# Substitutions in a minibinder modelled against a bacterial methyltransferase

The starting design was a 66-residue minibinder that lay against a bacterial class I SAM-dependent methyltransferase through its third strand, the following loop and its first helix. Effects on binding were assessed from computed structures and their computed scores, not from measurements.

Target sequence: MIELPDFEKTYDYENYFYWTSDTQRVGKLLAHYELFKIAQKSEGSIVECGVFKGASLIRFAVFRKLFPVSEQKKIIGFDSFAEFPHTEFEPDKKMRVDFVEECGEQSISTEQLMKVLAHKKCEENIELIAGDITKTIPEYLKKNPDLKISLLNLDADLYEPSVTILENFYPRLSKGGVLILDDYGVFPGETKAADDYFKDMNIEIKKFPFSSTPSYLIKE

Starting design: MRYRFYASRSPSGRIRELEIYDGKRKYVFIRVSEKRRKGFMEGWLLYLKEKMSPEDYRRLLEVIRR

A model of the two together, with the target as the first chain:
Amino acid sequence: MIELPDFEKTYDYENYFYWTSDTQRVGKLLAHYELFKIAQKSEGSIVECGVFKGASLIRFAVFRKLFPVSEQKKIIGFDSFAEFPHTEFEPDKKMRVDFVEECGEQSISTEQLMKVLAHKKCEENIELIAGDITKTIPEYLKKNPDLKISLLNLDADLYEPSVTILENFYPRLSKGGVLILDDYGVFPGETKAADDYFKDMNIEIKKFPFSSTPSYLIKE
Amino acid sequence: MRYRFYASRSPSGRIRELEIYDGKRKYVFIRVSEKRRKGFMEGWLLYLKEKMSPEDYRRLLEVIRR
Repeated sequence: MIELPDFEKTYDYENYFYWTSDTQRVGKLLAHYELFKIAQKSEGSIVECGVFKGASLIRFAVFRKLFPVSEQKKIIGFDSFAEFPHTEFEPDKKMRVDFVEECGEQSISTEQLMKVLAHKKCEENIELIAGDITKTIPEYLKKNPDLKISLLNLDADLYEPSVTILENFYPRLSKGGVLILDDYGVFPGETKAADDYFKDMNIEIKKFPFSSTPSYLIKE
Repeated sequence: MRYRFYASRSPSGRIRELEIYDGKRKYVFIRVSEKRRKGFMEGWLLYLKEKMSPEDYRRLLEVIRR
């Protein structure tokens, strides 16, 4: 289980982030905001597949609070909420080792994430689904056959979960809805899954000029 | 299809960003920390070796070595 920081030291943590972060970290924040605004015009839940330490899920929850609409969208997060998954896709294996060494193997737990969200008063209308994404996503659809998605953040990095997310959740993305490919061009598995899935479609995977990640597309 | 490559480098000469374009799709190999650089590059080279012709892969290696 990861260690949560001292919630009383927010100003120090904010300064440390601005002092130490690559400018692309701010670029990704801006890209997520732009994509959130686009998705707000479409029907459906906000779905985060791959939560890890919770940064993007928390970000979308904060955006909902800062920019409310009459009918608040549900946020649904899928992750192991434990150890970072293993993979059989050889190109991902070496990156997984280095990623875990740098960033740690443990995700935030569901209990910890809800504590963080409650501290921000952003915990409303959030569902967290713990387990192997390749199993929990198909199971969720059986229980929720009418699921519609306005913003789908594919943030699973690895090949196998990325295939599952695309095959199961992309069809549920509403017209005008947003697919975020958070690590397209970064992890080969996520990149391969997306390239294979969209191979015969006339679809352009886009980027904002100010941000190397994420990539995205808007469903027509 | 003919692949096109562009690399940007740190002052030490290490790849920070690698663009790969296959005529339809553009990958941007994202800047990574020094800790992730070796495994990140190795994983991408494994993937691209199977995807590219031997000639294109040799051209990629030339770009990386510069």

On the binder strand, Y27 rested against target Y184 and T191 and hydrogen-bonded to target D195, while R25 and R31 formed salt bridges with target D195 and D22, respectively. Binder loop residues S33, K35 and R36 gathered around target E102. On the binder helix, F40, W44 and Y47 covered a largely nonpolar patch that included target P91, M95 and V186 to P188.

(1) The first candidate, R25H, Y27H and G43M, scored far below the starting design. It could not be docked reliably, so its contacts were unknown. The shorter histidines may have weakened the strand's hold on target D195, and methionine may have crowded target P91 and P188, which helix residue G43 had only grazed.

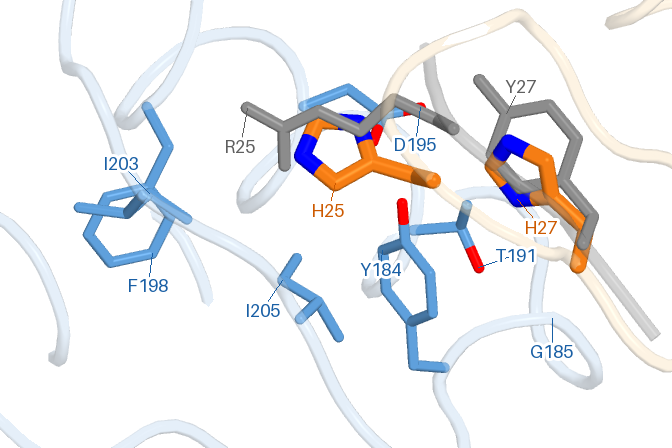
R25H and Y27H near target Y184, T191, D195 and I205, with old side chains gray, new ones orange and target residues blue. In every panel, a dashed line is a polar contact in that particular model; some don't hold up in repeat predictions, and the text doesn't count them.

(2) R16K, S33D and G43Q together produced a large predicted loss, again without a dependable binding mode. Binder R16 had made no lasting contact. Aspartate put a negative charge where loop residue S33 had hydrogen-bonded to acidic target E102, and glutamine added bulk at position 43. Either could have been disruptive.

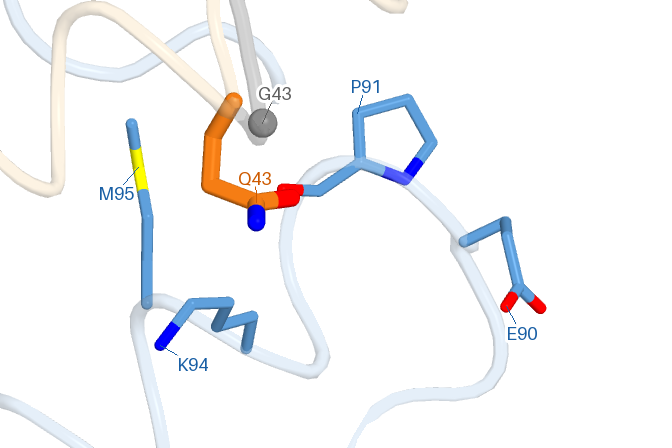
G43Q with target E90, P91, K94 and M95.

(3) With S10D, F29Y, S33N and L46E, the modelled interface improved greatly. Strand residue Y29 formed a backbone-to-backbone hydrogen bond with target G185, which F29 had only brushed, and leaned on target S212. On the helix, E46 kept leucine's contact with target P91 and added a salt bridge to target K94, despite the like charge of nearby target E90. Binder N33 preserved the bond to target E102, and D10 stayed off the interface. The new polar pairings plausibly outweighed the loss of binder R25's salt bridge, though no substitution was isolated. This became the working design.

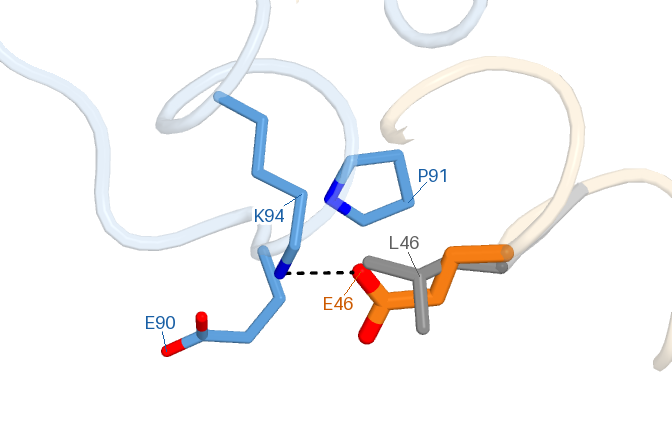
L46E with target E90, P91 and K94.

(4) The candidate carrying S8T and V32L outperformed the working design in silico and replaced it. Neither strand position held a steady target contact before or after. Binder R37 gained a backbone hydrogen bond to target D98, while R36 and Y47 lost some packing. The contacts offered no clear explanation.

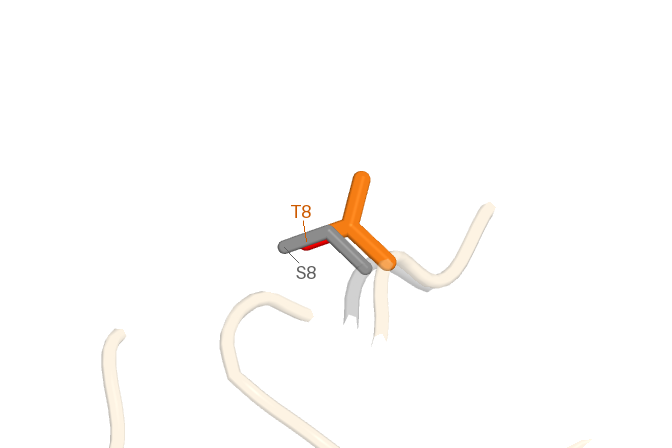
S8T, with no target residue close enough to draw.

(5) M1G and K26Q left the score essentially unchanged. Binder position 1 lay outside the interface. On the strand, Q26 kept lysine's hydrogen bond to target S212 and exchanged packing against target K207 for hydrogen bonds, including a backbone one. The trade appeared even, and the pair was not retained.

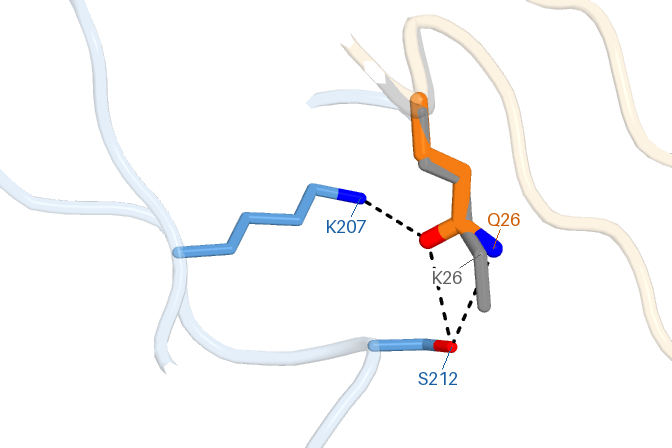
K26Q with target K207 and S212.

(6) V28I, R31K and F40S gave a predicted loss. On the binder strand, I28 settled against target G185 and K31 kept the salt bridge to target D22. Helix residue S40 hydrogen-bonded to target D98 but gave up phenylalanine's contact with target M95 and F187, and binder W44 also left that methionine. Reduced nonpolar burial was a likely cause.

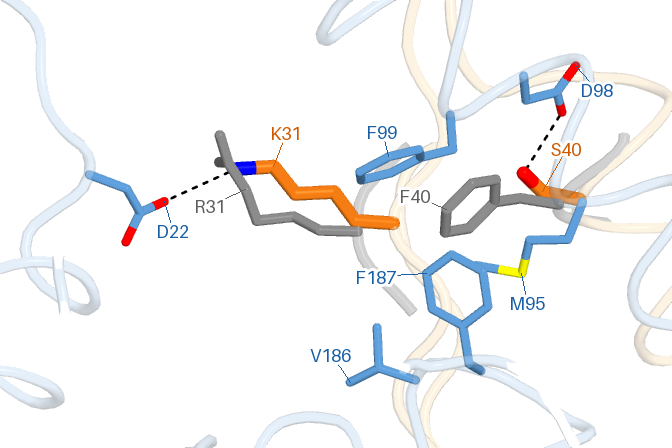
F40S and R31K with target D22, M95, D98 and F187.

(7) Combining K26R, Y27E, R37Y and Y47L made the candidate far inferior by the score. The binder shifted: E27 turned to target K207, abandoning tyrosine's site at target Y184, T191 and D195, and Y29 lost its backbone bond to target G185. Binder R26 and Y37 held no steady contacts, whereas L47 retained tyrosine's partners. Placing an acid near target D195 may have displaced the strand.

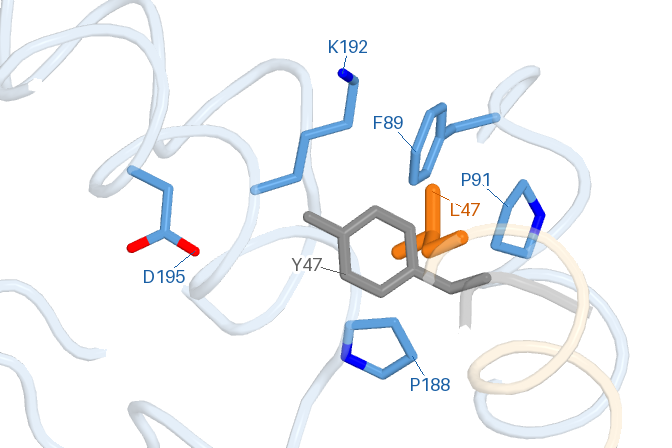
Y47L with target F89, P91, P188 and K192.

(8) The modelled interface deteriorated with K35E and F40V. Loop residue E35 lost lysine's contact with target E102, consistent with charge repulsion. The smaller V40 touched target K94 and M95 but no longer reached target D98 or F187. A new salt bridge between binder E50 and target K192 evidently did not compensate.

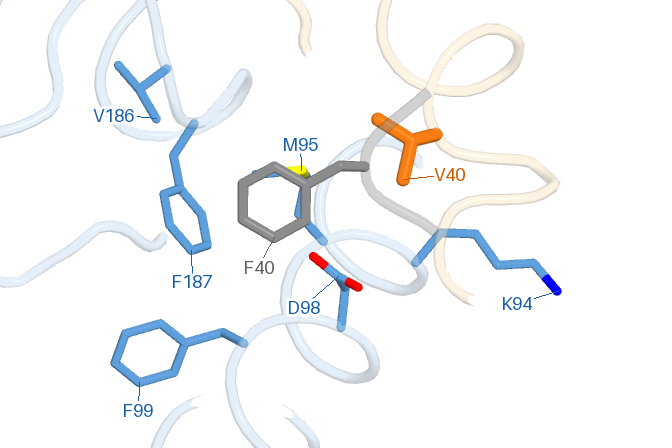
F40V with target K94, M95, D98 and F187.

(9) K26E and E46K, both charge reversals, scored far below the working design. Binder E26 lost contact with target K207 and S212, and neighbouring Y27 left target Y184 and T191. Binder K46 lay against target E90 and P91 but forfeited the salt bridge to target K94. Both strand and helix thus appeared less well anchored.

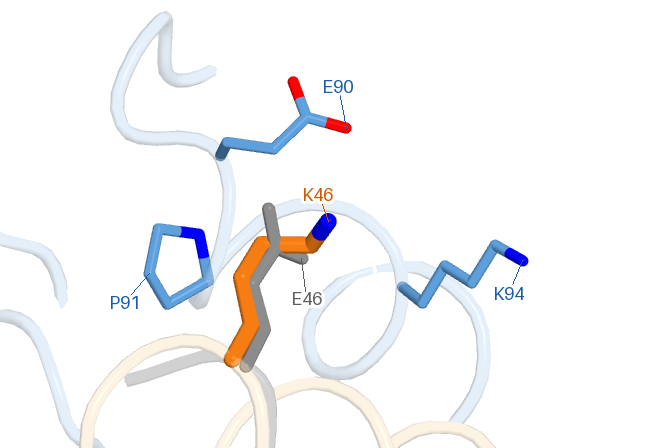
E46K with target E90, P91 and K94.

(10) The K26T and K38R candidate underperformed in silico. Binder T26 still touched target K207 but lacked the hydrogen bond to target S212, perhaps being too short. Helix position 38 only skimmed target D98 with either residue, making the strand change the likelier cause.

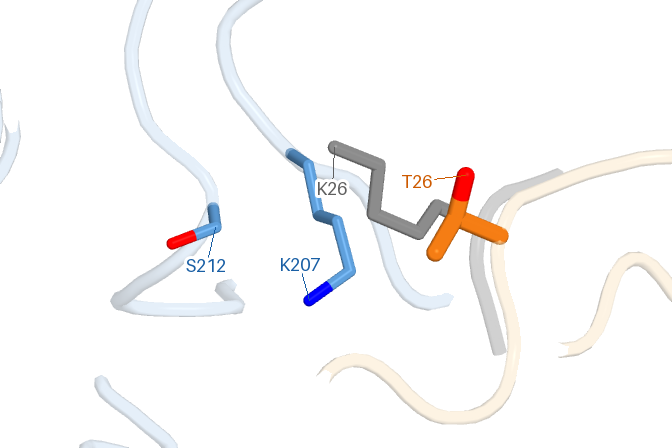
K26T with target K207 and S212.

(11) A large predicted loss followed K26Q, Y27L and F40H. Binder L27 made only glancing contacts and, lacking a hydroxyl, could not reproduce tyrosine's bond to target D195. Binder H40 hydrogen-bonded to target D98 but lost target F187, and the loop's grip on target E102 loosened. Since K26Q had been tolerated in candidate 5, suspicion fell on the other substitutions.

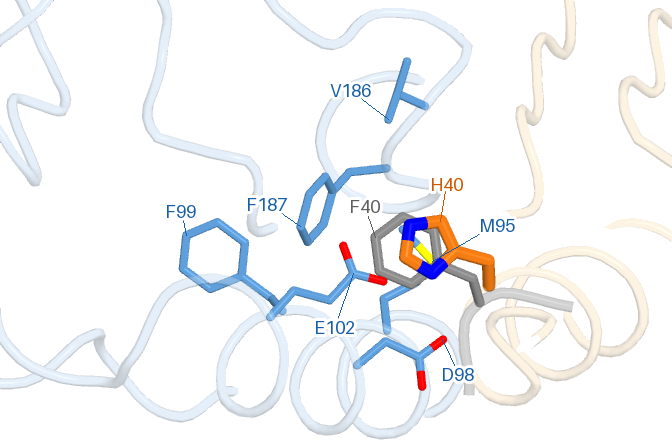
F40H with target M95, D98, E102 and F187.

(12) Y29R, R37T, W44L and E46K were together far inferior by the score, and no trustworthy arrangement emerged. Binder W44 had spanned target M95, G185 to P188 and T191 while hydrogen-bonding to the target V186 backbone, a role leucine could hardly fill. Removing binder Y29's ring and E46's negative charge may also have contributed.

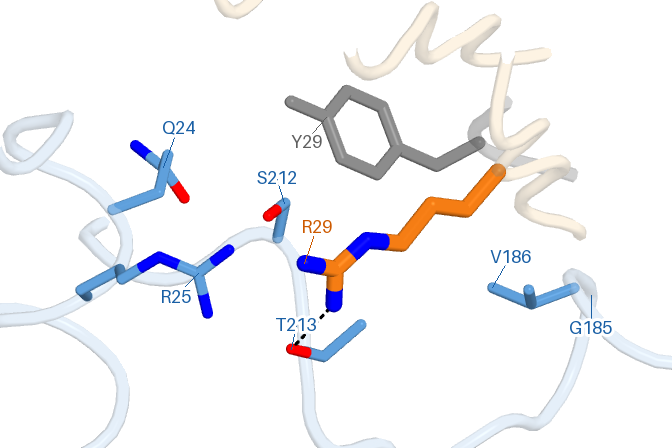
Y29R with target Q24, G185, V186 and S212.

(13) With K35Q, R37G and E42P, the modelled interface deteriorated sharply. These binder positions lost their contacts with target E102, D98 and K94, respectively, and the salt bridges of binder R31 and E46 disappeared. Glycine and proline both tend to destabilize helices, so the start of the binding helix may have been disturbed.

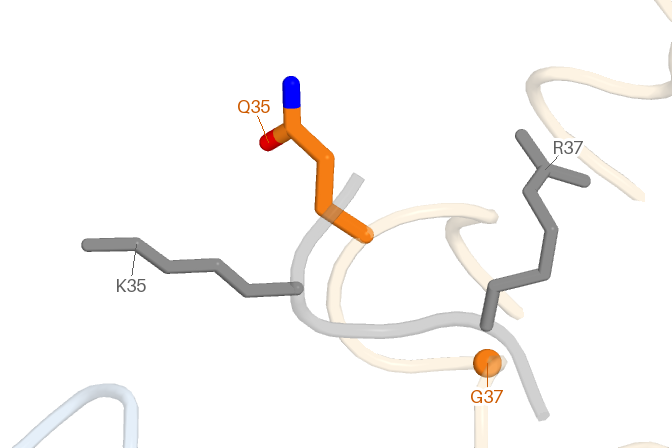
K35Q and R37G, with the old binder laid onto the new pose and no target residue close enough to draw.

(14) M1G, K26Q and M41I yielded a predicted gain and were carried forward. Binder Q26 again hydrogen-bonded to target K207 and S212. Because the first two substitutions had been neutral in candidate 5, the comparison pointed to M41I. This helix residue made no steady target contact, but binder I30 now met target V186, suggesting an indirect effect through the binder's own packing.

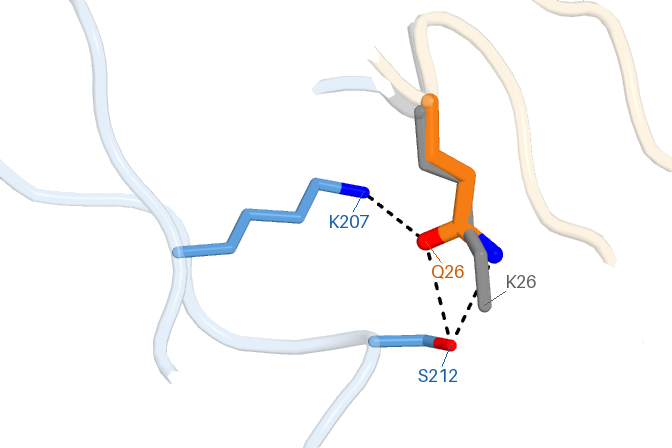
K26Q with target K207 and S212.

(15) Q26G, Y29F, R37W and Y47F underperformed by a wide margin in silico. Binder G26 lost the bonds to target K207 and S212, and W37 the backbone bond to target D98. Binder F29 lost its bond to target G185 and moved onto target Y184 and T191, while Y27 slid toward target I205 to K207. Binder F47 left target F89 and P91. The strand appeared to have slipped out of register.

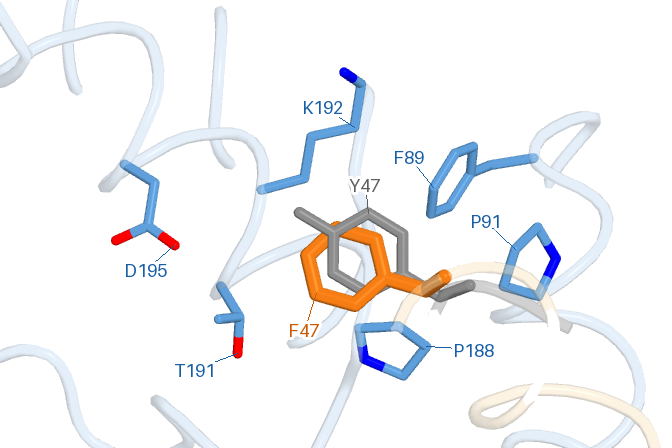
Y47F with target F89, P91, P188 and K192.

(16) R31N, R36L, F40V and E46D scored far below the working design. Binder N31 reduced the salt bridge with target D22 to a hydrogen bond, L36 lost the bridge to target E102, and V40 fell short of target F187. Binder D46 still paired with target K94. Weaker charge pairing and poorer packing probably acted together.

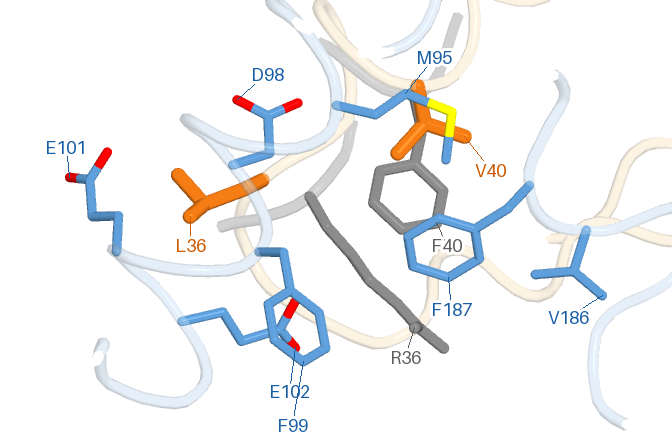
F40V and R36L with target M95, D98, E102 and F187.

Candidate 14 was the best overall, with a confidently modelled interface and a large predicted gain over the start. It carried M1G, S8T, S10D, K26Q, F29Y, V32L, S33N, M41I and L46E.

Final design: GRYRFYATRDPSGRIRELEIYDGKRQYVYIRLNEKRRKGFIEGWLEYLKEKMSPEDYRRLLEVIRR

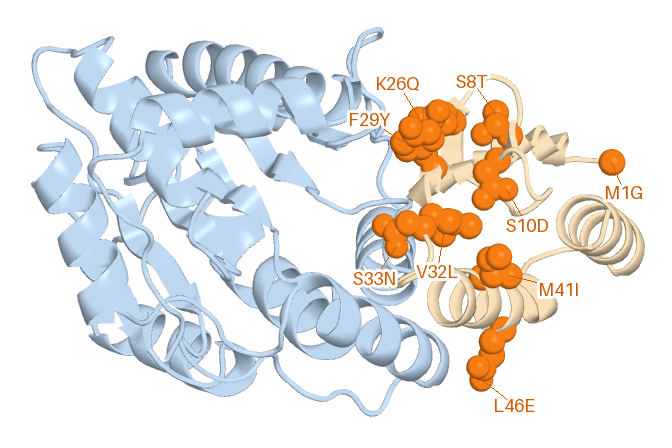
The final complex, with the target pale blue, the binder pale orange and side chains that differ from the start as orange spheres.

Although most substitutions were tested only in groups, the predictions favored an aromatic centre with matched polar edges. On the binder helix, that meant F40, W44 and Y47 over target P91, M95 and V186 to P188, E46 beside target K94, and isoleucine at the noncontacting position 41. On the binder strand, they favored Y27 reaching target D195, Y29 along target G185, glutamine or lysine at 26 for target K207 and S212, and R31 for target D22. In the binder loop, neutral polar N33 and basic K35 and R36 suited target E102. The predictions argued against smaller or more polar residues at binder position 40, replacing Y27 or W44, acids facing target E102, lysine at 46, bulk at G43, and glycine or proline introduced early in the helix.